User: The target is the regulatory protein RecX from a Lentimicrobiaceae bacterium.

Target sequence: MDKFSALKKMLHYCNYQDRCKKEIYSKLNSLELDDDNDKNFIIDFLQDEGFINDERYCRLYVKSKLNVKKWGVNKIKLSLISKGIDKDIIDNVLSEIDENLFKDELINLLKNKKINETDPYKRKAKLVRYAVSKGYSLSLVLEVYEDISQ

Starting binder sequence: MTKKKKEEIKKIKERMERVFDILEDFAKKILKKVPDDPERRRLERIFFRIFFIVYIFFQKQIRKIEKE

Backbone model:
Amino acid sequence: MDKFSALKKMLHYCNYQDRCKKEIYSKLNSLELDDDNDKNFIIDFLQDEGFINDERYCRLYVKSKLNVKKWGVNKIKLSLISKGIDKDIIDNVLSEIDENLFKDELINLLKNKKINETDPYKRKAKLVRYAVSKGYSLSLVLEVYEDISQ
Amino acid sequence: MTKKKKEEIKKIKERMERVFDILEDFAKKILKKVPDDPERRRLERIFFRIFFIVYIFFQKQIRKIEKE
Repeated sequence: MDKFSALKKMLHYCNYQDRCKKEIYSKLNSLELDDDNDKNFIIDFLQDEGFINDERYCRLYVKSKLNVKKWGVNKIKLSLISKGIDKDIIDNVLSEIDENLFKDELINLLKNKKINETDPYKRKAKLVRYAVSKGYSLSLVLEVYEDISQ
Repeated sequence: MTKKKKEEIKKIKERMERVFDILEDFAKKILKKVPDDPERRRLERIFFRIFFIVYIFFQKQIRKIEKE
């Protein structure tokens, strides 16, 4: 595949949905280019034109996972790391989010989760395990659980 | 989306592909005549920018129809 055909495919790929750097590199590598130097040339072009912007991707991803999937900070962070987003970008974006938004979602998560367990001690353990699995820190989960349980 | 809107968008996409084919052929003919050096790379980037401008021009027309 020549570099112009590859550029056309990459323009369609990026226009279809927002893509992180790792996804763009992966897609480009799947397009059997004739010359590896052309690969670097296309990457440089996409970067210069603003198609490769992991900060923008990260901001959109965080908002989506908190609001739609109700994920806590830890799960969002691990998912972004797996997408190859730089740790400094992730930490900066997460630091801008109001902590109360995560706490409010955790309160709703704990109040709405139905556990088939009659033993109060075992029920607490199952709820805490569930919230931690959604990405909320143990300290925050225990704090919120104490506040809503009495 | 109506059949009329879908057919209009299809015609725009077909026109875009024809323009790309012409630009690609032109770019390849010109680049064959230039030595493989920094000046060739600069010219390649100019052609990439032209491709990008053409792409954006046609995508804007498509989005306009989708919003009607």

Model: All structures and binding effects discussed here are computed predictions, not measurements.

User: The first round is F20P, in the binder's first helix, where Phe20 rests against target Lys8. What happens?

Model: Predicted affinity is lower, so the starting design remains the reference. Pro20 still touches target Lys8, but binder Lys28 stops packing on target Asp2, and binder Tyr55 loses its hydrogen bond to target Asn15. Proline lacks a backbone amide hydrogen and probably distorts the helix.

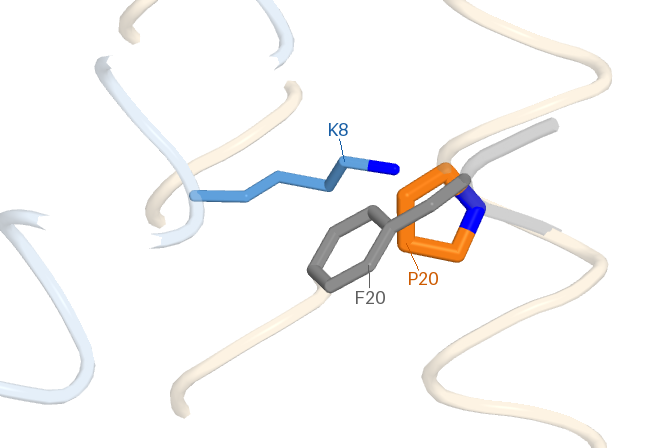
F20P beside target Lys8, with the old side chain gray, the new one orange and target residues blue. Only one of the repeated predictions is pictured each time, with dashes for its possible hydrogen bonds; only those that persist from model to model count as bonds in the text.

User: What about L31T/R49K? Binder Leu31 touches target Phe4, and Arg49, in the second helix, forms a salt bridge with target Glu49.

Model: This pair is predicted to be beneficial and becomes the reference. Both contacts survive, and others appear, including a hydrogen bond from binder Arg41 to the backbone of target Asn37. The helices may settle more snugly, though neither mutation can be credited alone.

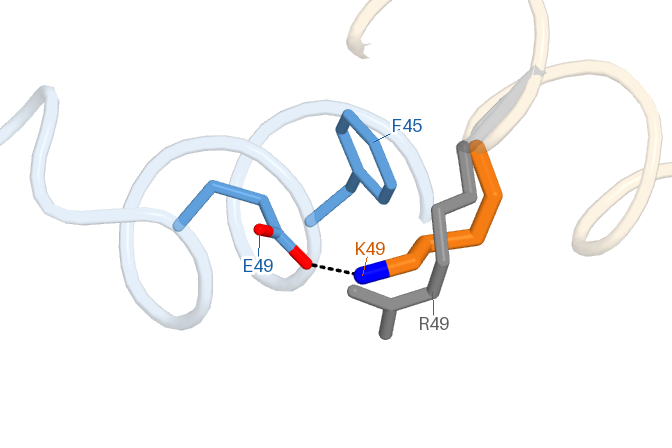
R49K with target Phe45 and Glu49.

User: Next is E24T/T31M/F48I/Q59S. Binder Glu24 contacts target Phe4, Ser5 and Lys8 near Asp2, Thr31 touches target Phe4, and Gln59 grazes target Asn15. Binder Phe48 nestles among target Lys3, Phe4, Leu7, Phe41, Ile42 and Phe45.

Model: Predicted affinity is far lower, and the set is dropped. No reliable binding arrangement emerges. Isoleucine may fill that largely hydrophobic pocket poorly compared with a broad ring, but the other mutations could contribute.

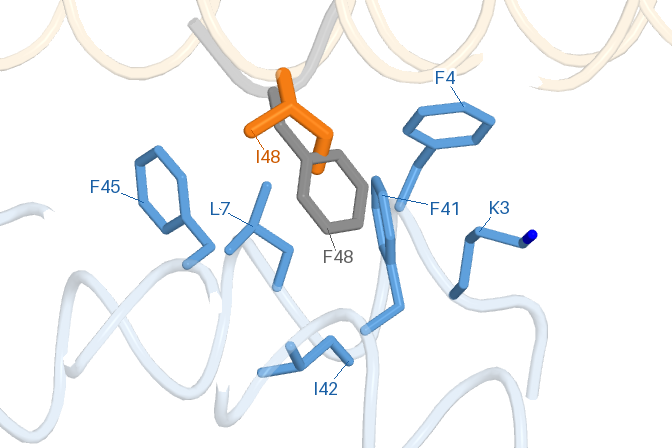
F48I among target Lys3, Phe4, Leu7, Phe41, Ile42 and Phe45.

User: And E44M/F47L? Binder Glu44 lies against target Lys3, Phe4 and Phe41, with a salt bridge to that lysine, while binder Phe47 touches target Phe4.

Model: The pair is predicted to be strongly deleterious, so the reference stands. Both replacements keep the packing, but methionine cannot form the salt bridge, and several first-helix contacts disappear. The missing charge, the missing aromatic ring or both could be responsible.

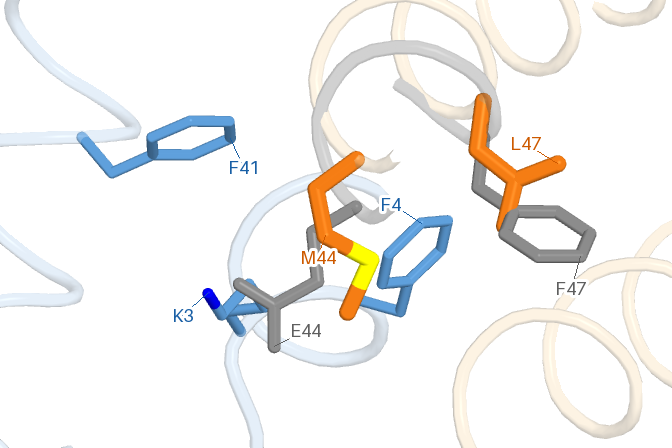
E44M/F47L with target Lys3, Phe4 and Phe41.

User: How does E44L/F51Y fare? It replaces the same glutamate, along with binder Phe51, which contacts target Phe4 and Leu7.

Model: Predicted affinity is lower, and neither mutation is kept. Leu44 and Tyr51 touch the same neighbors, but the bridge to target Lys3 is gone, as is the one from binder Glu24 to target Lys8. Hydrophobic contact seems a poor substitute for the acid, although tyrosine's hydroxyl may also be unwelcome.

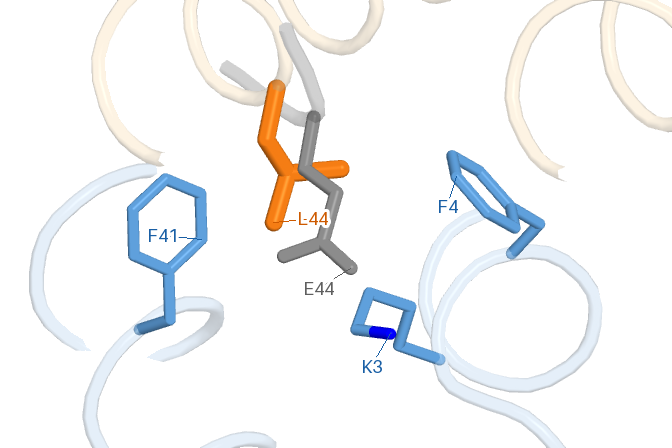
E44L with target Lys3, Phe4 and Phe41.

User: What does E44R do alone, at that position paired with target Lys3?

Model: It gives far lower predicted affinity and is discarded. The model finds no convincing placement for the binder. This single mutation shows that position 44 matters, probably because arginine turns attraction to target Lys3 into repulsion.

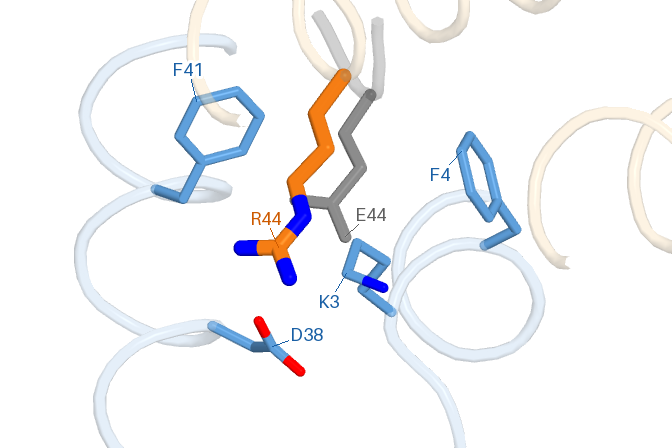
E44R with target Lys3, Phe4, Asp38 and Phe41.

User: Then comes E24D/F47Q. Binder Glu24 hydrogen-bonds to target Ser5 and pairs with Lys8, and both it and binder Phe47 touch target Phe4.

Model: These are predicted to be deleterious, leaving the reference unchanged. The binder shifts, and Asp24 retains only the salt bridge. Gln47 still meets target Phe4, but a shorter acid and a polar amide probably cover that ring less well.

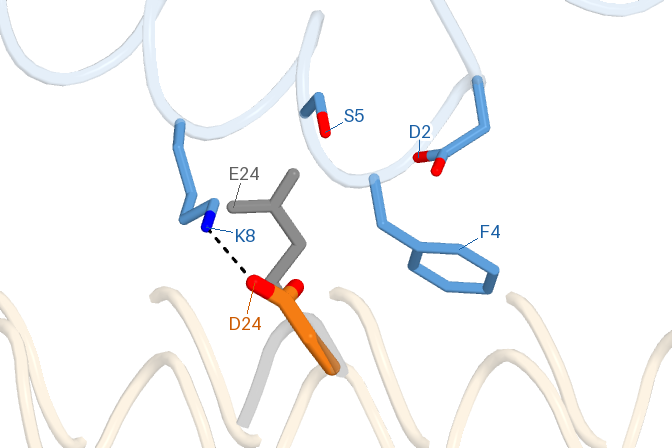
E24D with target Asp2, Phe4, Ser5 and Lys8.

User: What about K28V? Binder Lys28 lies against target Asp2 and Phe4 and forms a salt bridge with the aspartate.

Model: Predicted affinity is higher, and Val28 joins the reference. It touches both residues without the bridge. The contacts don't readily explain the gain; perhaps a compact hydrophobic group beside target Phe4 is worth more than a flexible ion pair.

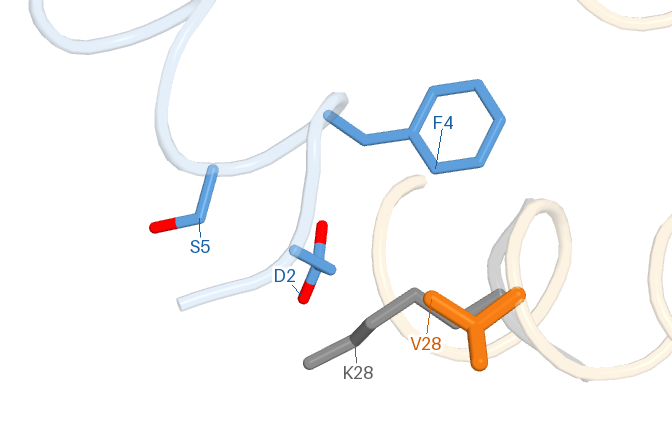
K28V with target Asp2, Phe4 and Ser5.

User: Next is E17D/F51L/F52A/Y55F. Binder Glu17 engages target Lys8 and His12, and binder Phe51 touches target Phe4 and Leu7. Binder Phe52 meets target Phe45, Glu49 and Phe51, while binder Tyr55 lies along target Leu11, His12 and Asn15, hydrogen-bonding to the asparagine.

Model: The combination is predicted to be beneficial, and all four carry forward. Asp17 keeps the bridge to target Lys8, Leu51 and Phe55 keep their packing, and Ala52 still reaches both target phenylalanines. The hydrogen bonds from positions 17 and 55 vanish, while binder Arg45 gains a bridge to target Glu49. Smaller side chains may let the helices seat better, but individual contributions are unresolved.

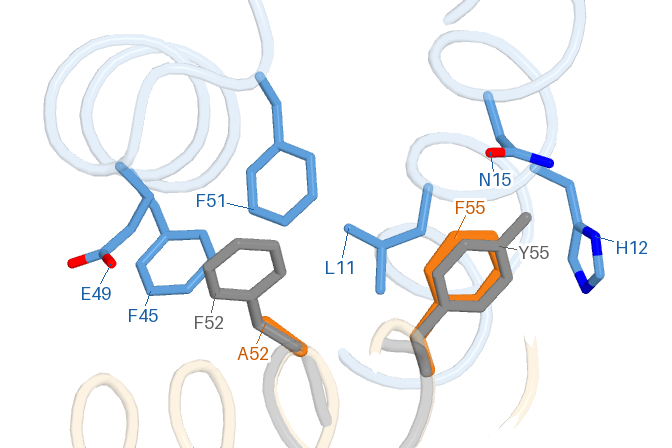
Y55F/F52A with target Leu11, His12, Asn15, Phe45, Glu49 and Phe51.

User: And F20Y/E44K/R45A/F48K? Binder Phe20 touches target Lys8, Glu44 pairs with target Lys3, and Phe48 fills the pocket. Binder Arg45 rests on target Phe45 and bridges to Asp48 and Glu49.

Model: Predicted affinity falls sharply, so the reference holds. No dependable complex is modelled. Likely liabilities include a positive charge facing target Lys3, another in the hydrophobic pocket, and the removal of Arg45's salt bridges.

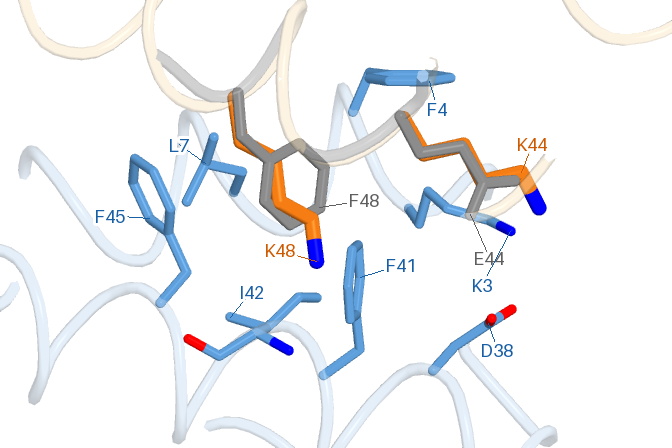
F48K/E44K, overlaid on the earlier design's pose, with target Lys3, Phe4, Leu7, Asp38, Phe41, Ile42 and Phe45.

User: How about E24N/A27G/K49L/Q59E? Binder Glu24 touches target Phe4 and Ser5, Ala27 touches target Phe4, Lys49 pairs with target Glu49, and Gln59 hydrogen-bonds to target Asn15.

Model: The set is predicted to be neutral and is not adopted. Asn24 hydrogen-bonds to target Asp2 and Ser5, while Gly27 hardly reaches target Phe4. Leu49 trades the salt bridge for packing on target Phe45, and Glu59 keeps the hydrogen bond. Gains and losses may cancel.

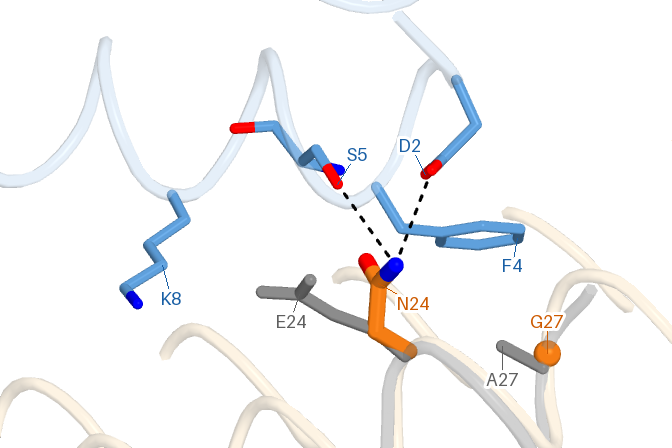
E24N/A27G with target Asp2, Phe4, Ser5 and Lys8.

User: What happens with T31V/R41I/L51R/Q59N? Binder Thr31 skims target Phe4, Leu51 touches target Phe4 and Leu7, and Gln59 bonds to target Asn15. Binder Arg41 engages target Asn37, Asp38 and Phe41.

Model: Predicted affinity is much lower, and none is retained. Val31 has no stable contact, Ile41 only brushes target Phe41, and Asn59 keeps the hydrogen bond. Arg51 places a charge against target Phe4 and Leu7, a plausible but unisolated cause.

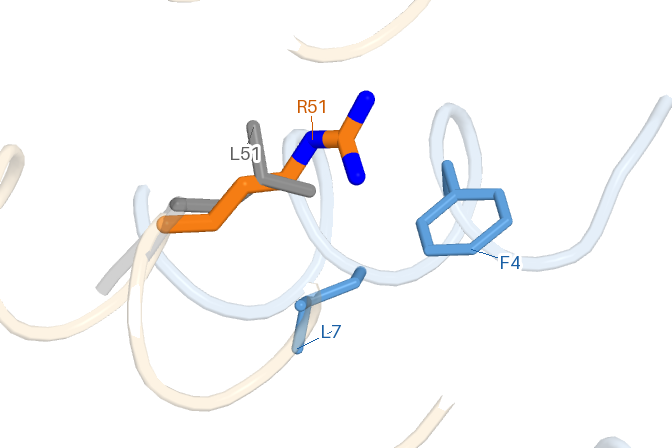
L51R with target Phe4 and Leu7.

User: Then A27L/R40E/F55Y/Q59I. Binder Ala27 touches target Phe4, Arg40 sits near the like charge of target Lys3, Phe55 lies along target Leu11, His12 and Asn15, and Gln59 bonds to that asparagine.

Model: This is predicted to be strongly deleterious, so the reference stays. Tyr55 adds hydrogen bonds to target His12 and the Leu11 backbone, Ile59 loses its hydrogen bond, and Glu40 finds no steady partner. Leu27 still touches target Phe4 and might crowd it, though the contacts don't identify a cause.

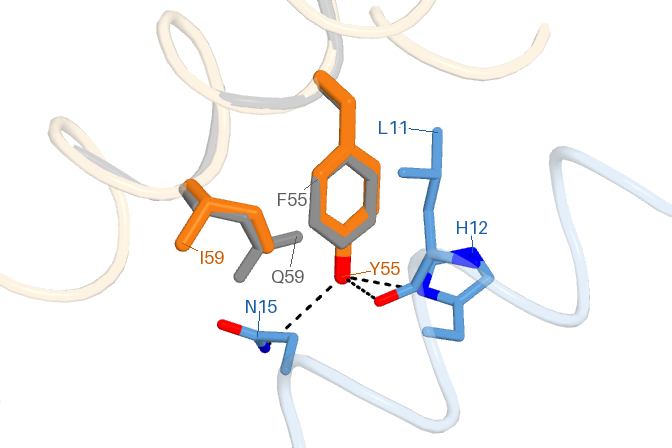
F55Y/Q59I with target Leu11, His12 and Asn15.

User: What about E44D, shortening the binder's acid beside target Lys3, Phe4 and Phe41?

Model: Predicted affinity is about the same, and Glu44 stays. Aspartate loses contact with target Phe4 but preserves the salt bridge, suggesting that charge matters more here than length.

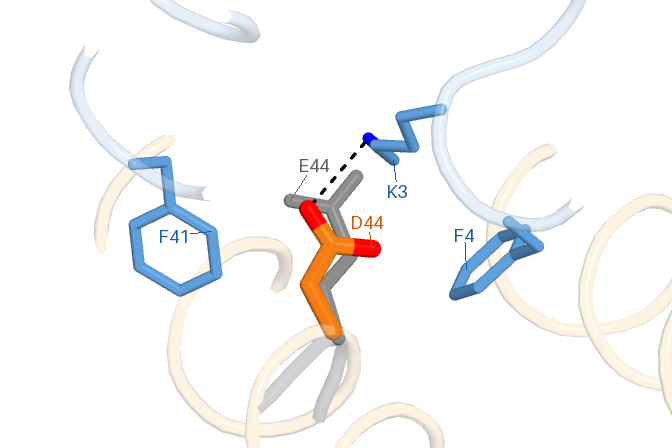
E44D with target Lys3, Phe4 and Phe41.

User: And E44Y/F48Y, changing the binder's partner for target Lys3 and its ring in the hydrophobic pocket?

Model: The pair has far lower predicted affinity and is set aside. Both tyrosines keep the packing, and Tyr48 hydrogen-bonds to the backbone of target Lys3, but the salt bridge disappears. That loss probably hurts, and a hydroxyl in the pocket may add to it.

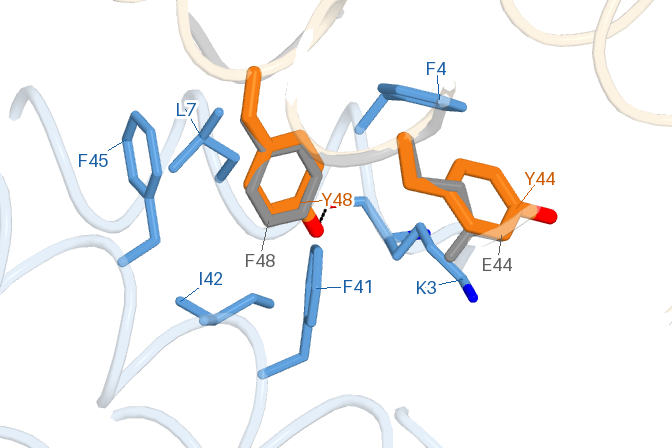
F48Y/E44Y with target Lys3, Phe4, Leu7, Phe41, Ile42 and Phe45.

User: What does R41L do? Binder Arg41 bridges to target Asp38, bonds to the Asn37 backbone and packs on Phe41, close to target Lys3.

Model: It is predicted to be neutral, so the reference is unchanged. Leucine keeps only the packing on target Phe41. Relief from repulsion by target Lys3 may offset the lost polar contacts.

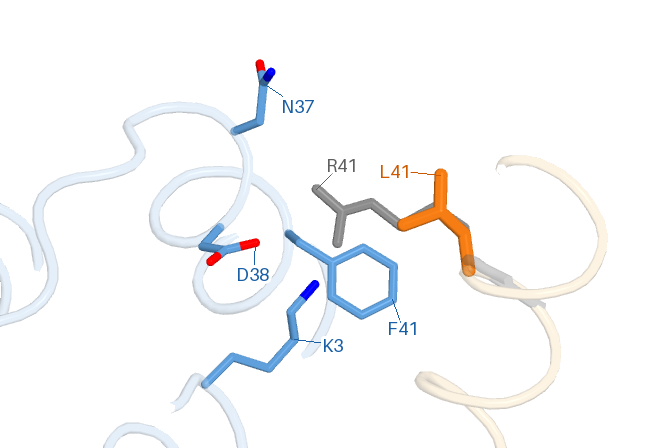
R41L with target Lys3, Asn37, Asp38 and Phe41.

User: Which design is best overall, and what does this target want?

Model: The best carries E17D/K28V/L31T/R49K/F51L/F52A/Y55F, with a confidently modelled interface and far higher predicted affinity than the start.

Final sequence: MTKKKKEEIKKIKERMDRVFDILEDFAVKITKKVPDDPERRRLERIFFKILAIVFIFFQKQIRKIEKE

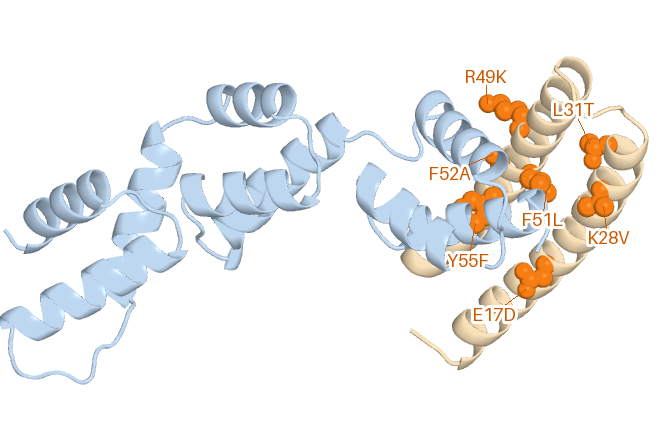
The final complex, with the target pale blue, the binder pale orange and side chains that differ from the start as orange spheres.

The predictions favor a hydrophobic core on the binder's second helix. Phe48 fills the pocket lined by target Phe4, Leu7, Phe41, Ile42 and Phe45, and every variant replacing it fares much worse in the models, though always alongside other mutations. Binder Val28, Phe47 and Leu51 surround target Phe4, Ala52 suffices against target Phe45 and Phe51, and binder Phe55 covers target Leu11, His12 and Asn15.

The clearest polar preference is an acid at binder position 44, either glutamate or aspartate, facing target Lys3. The best design also pairs Asp17 with target Lys8, sets Arg45 and Lys49 against target Asp48 and Glu49, and hydrogen-bonds Gln59 to target Asn15. Not every salt bridge is needed, as those from binder positions 28 and 41 are predicted to be dispensable.

The predictions disfavor proline at binder position 20 and an uncharged or, especially, positive residue at 44. Less certainly, they also argue against charged or polar groups at 47, 48 and 51, where the binder meets the target's hydrophobic patch.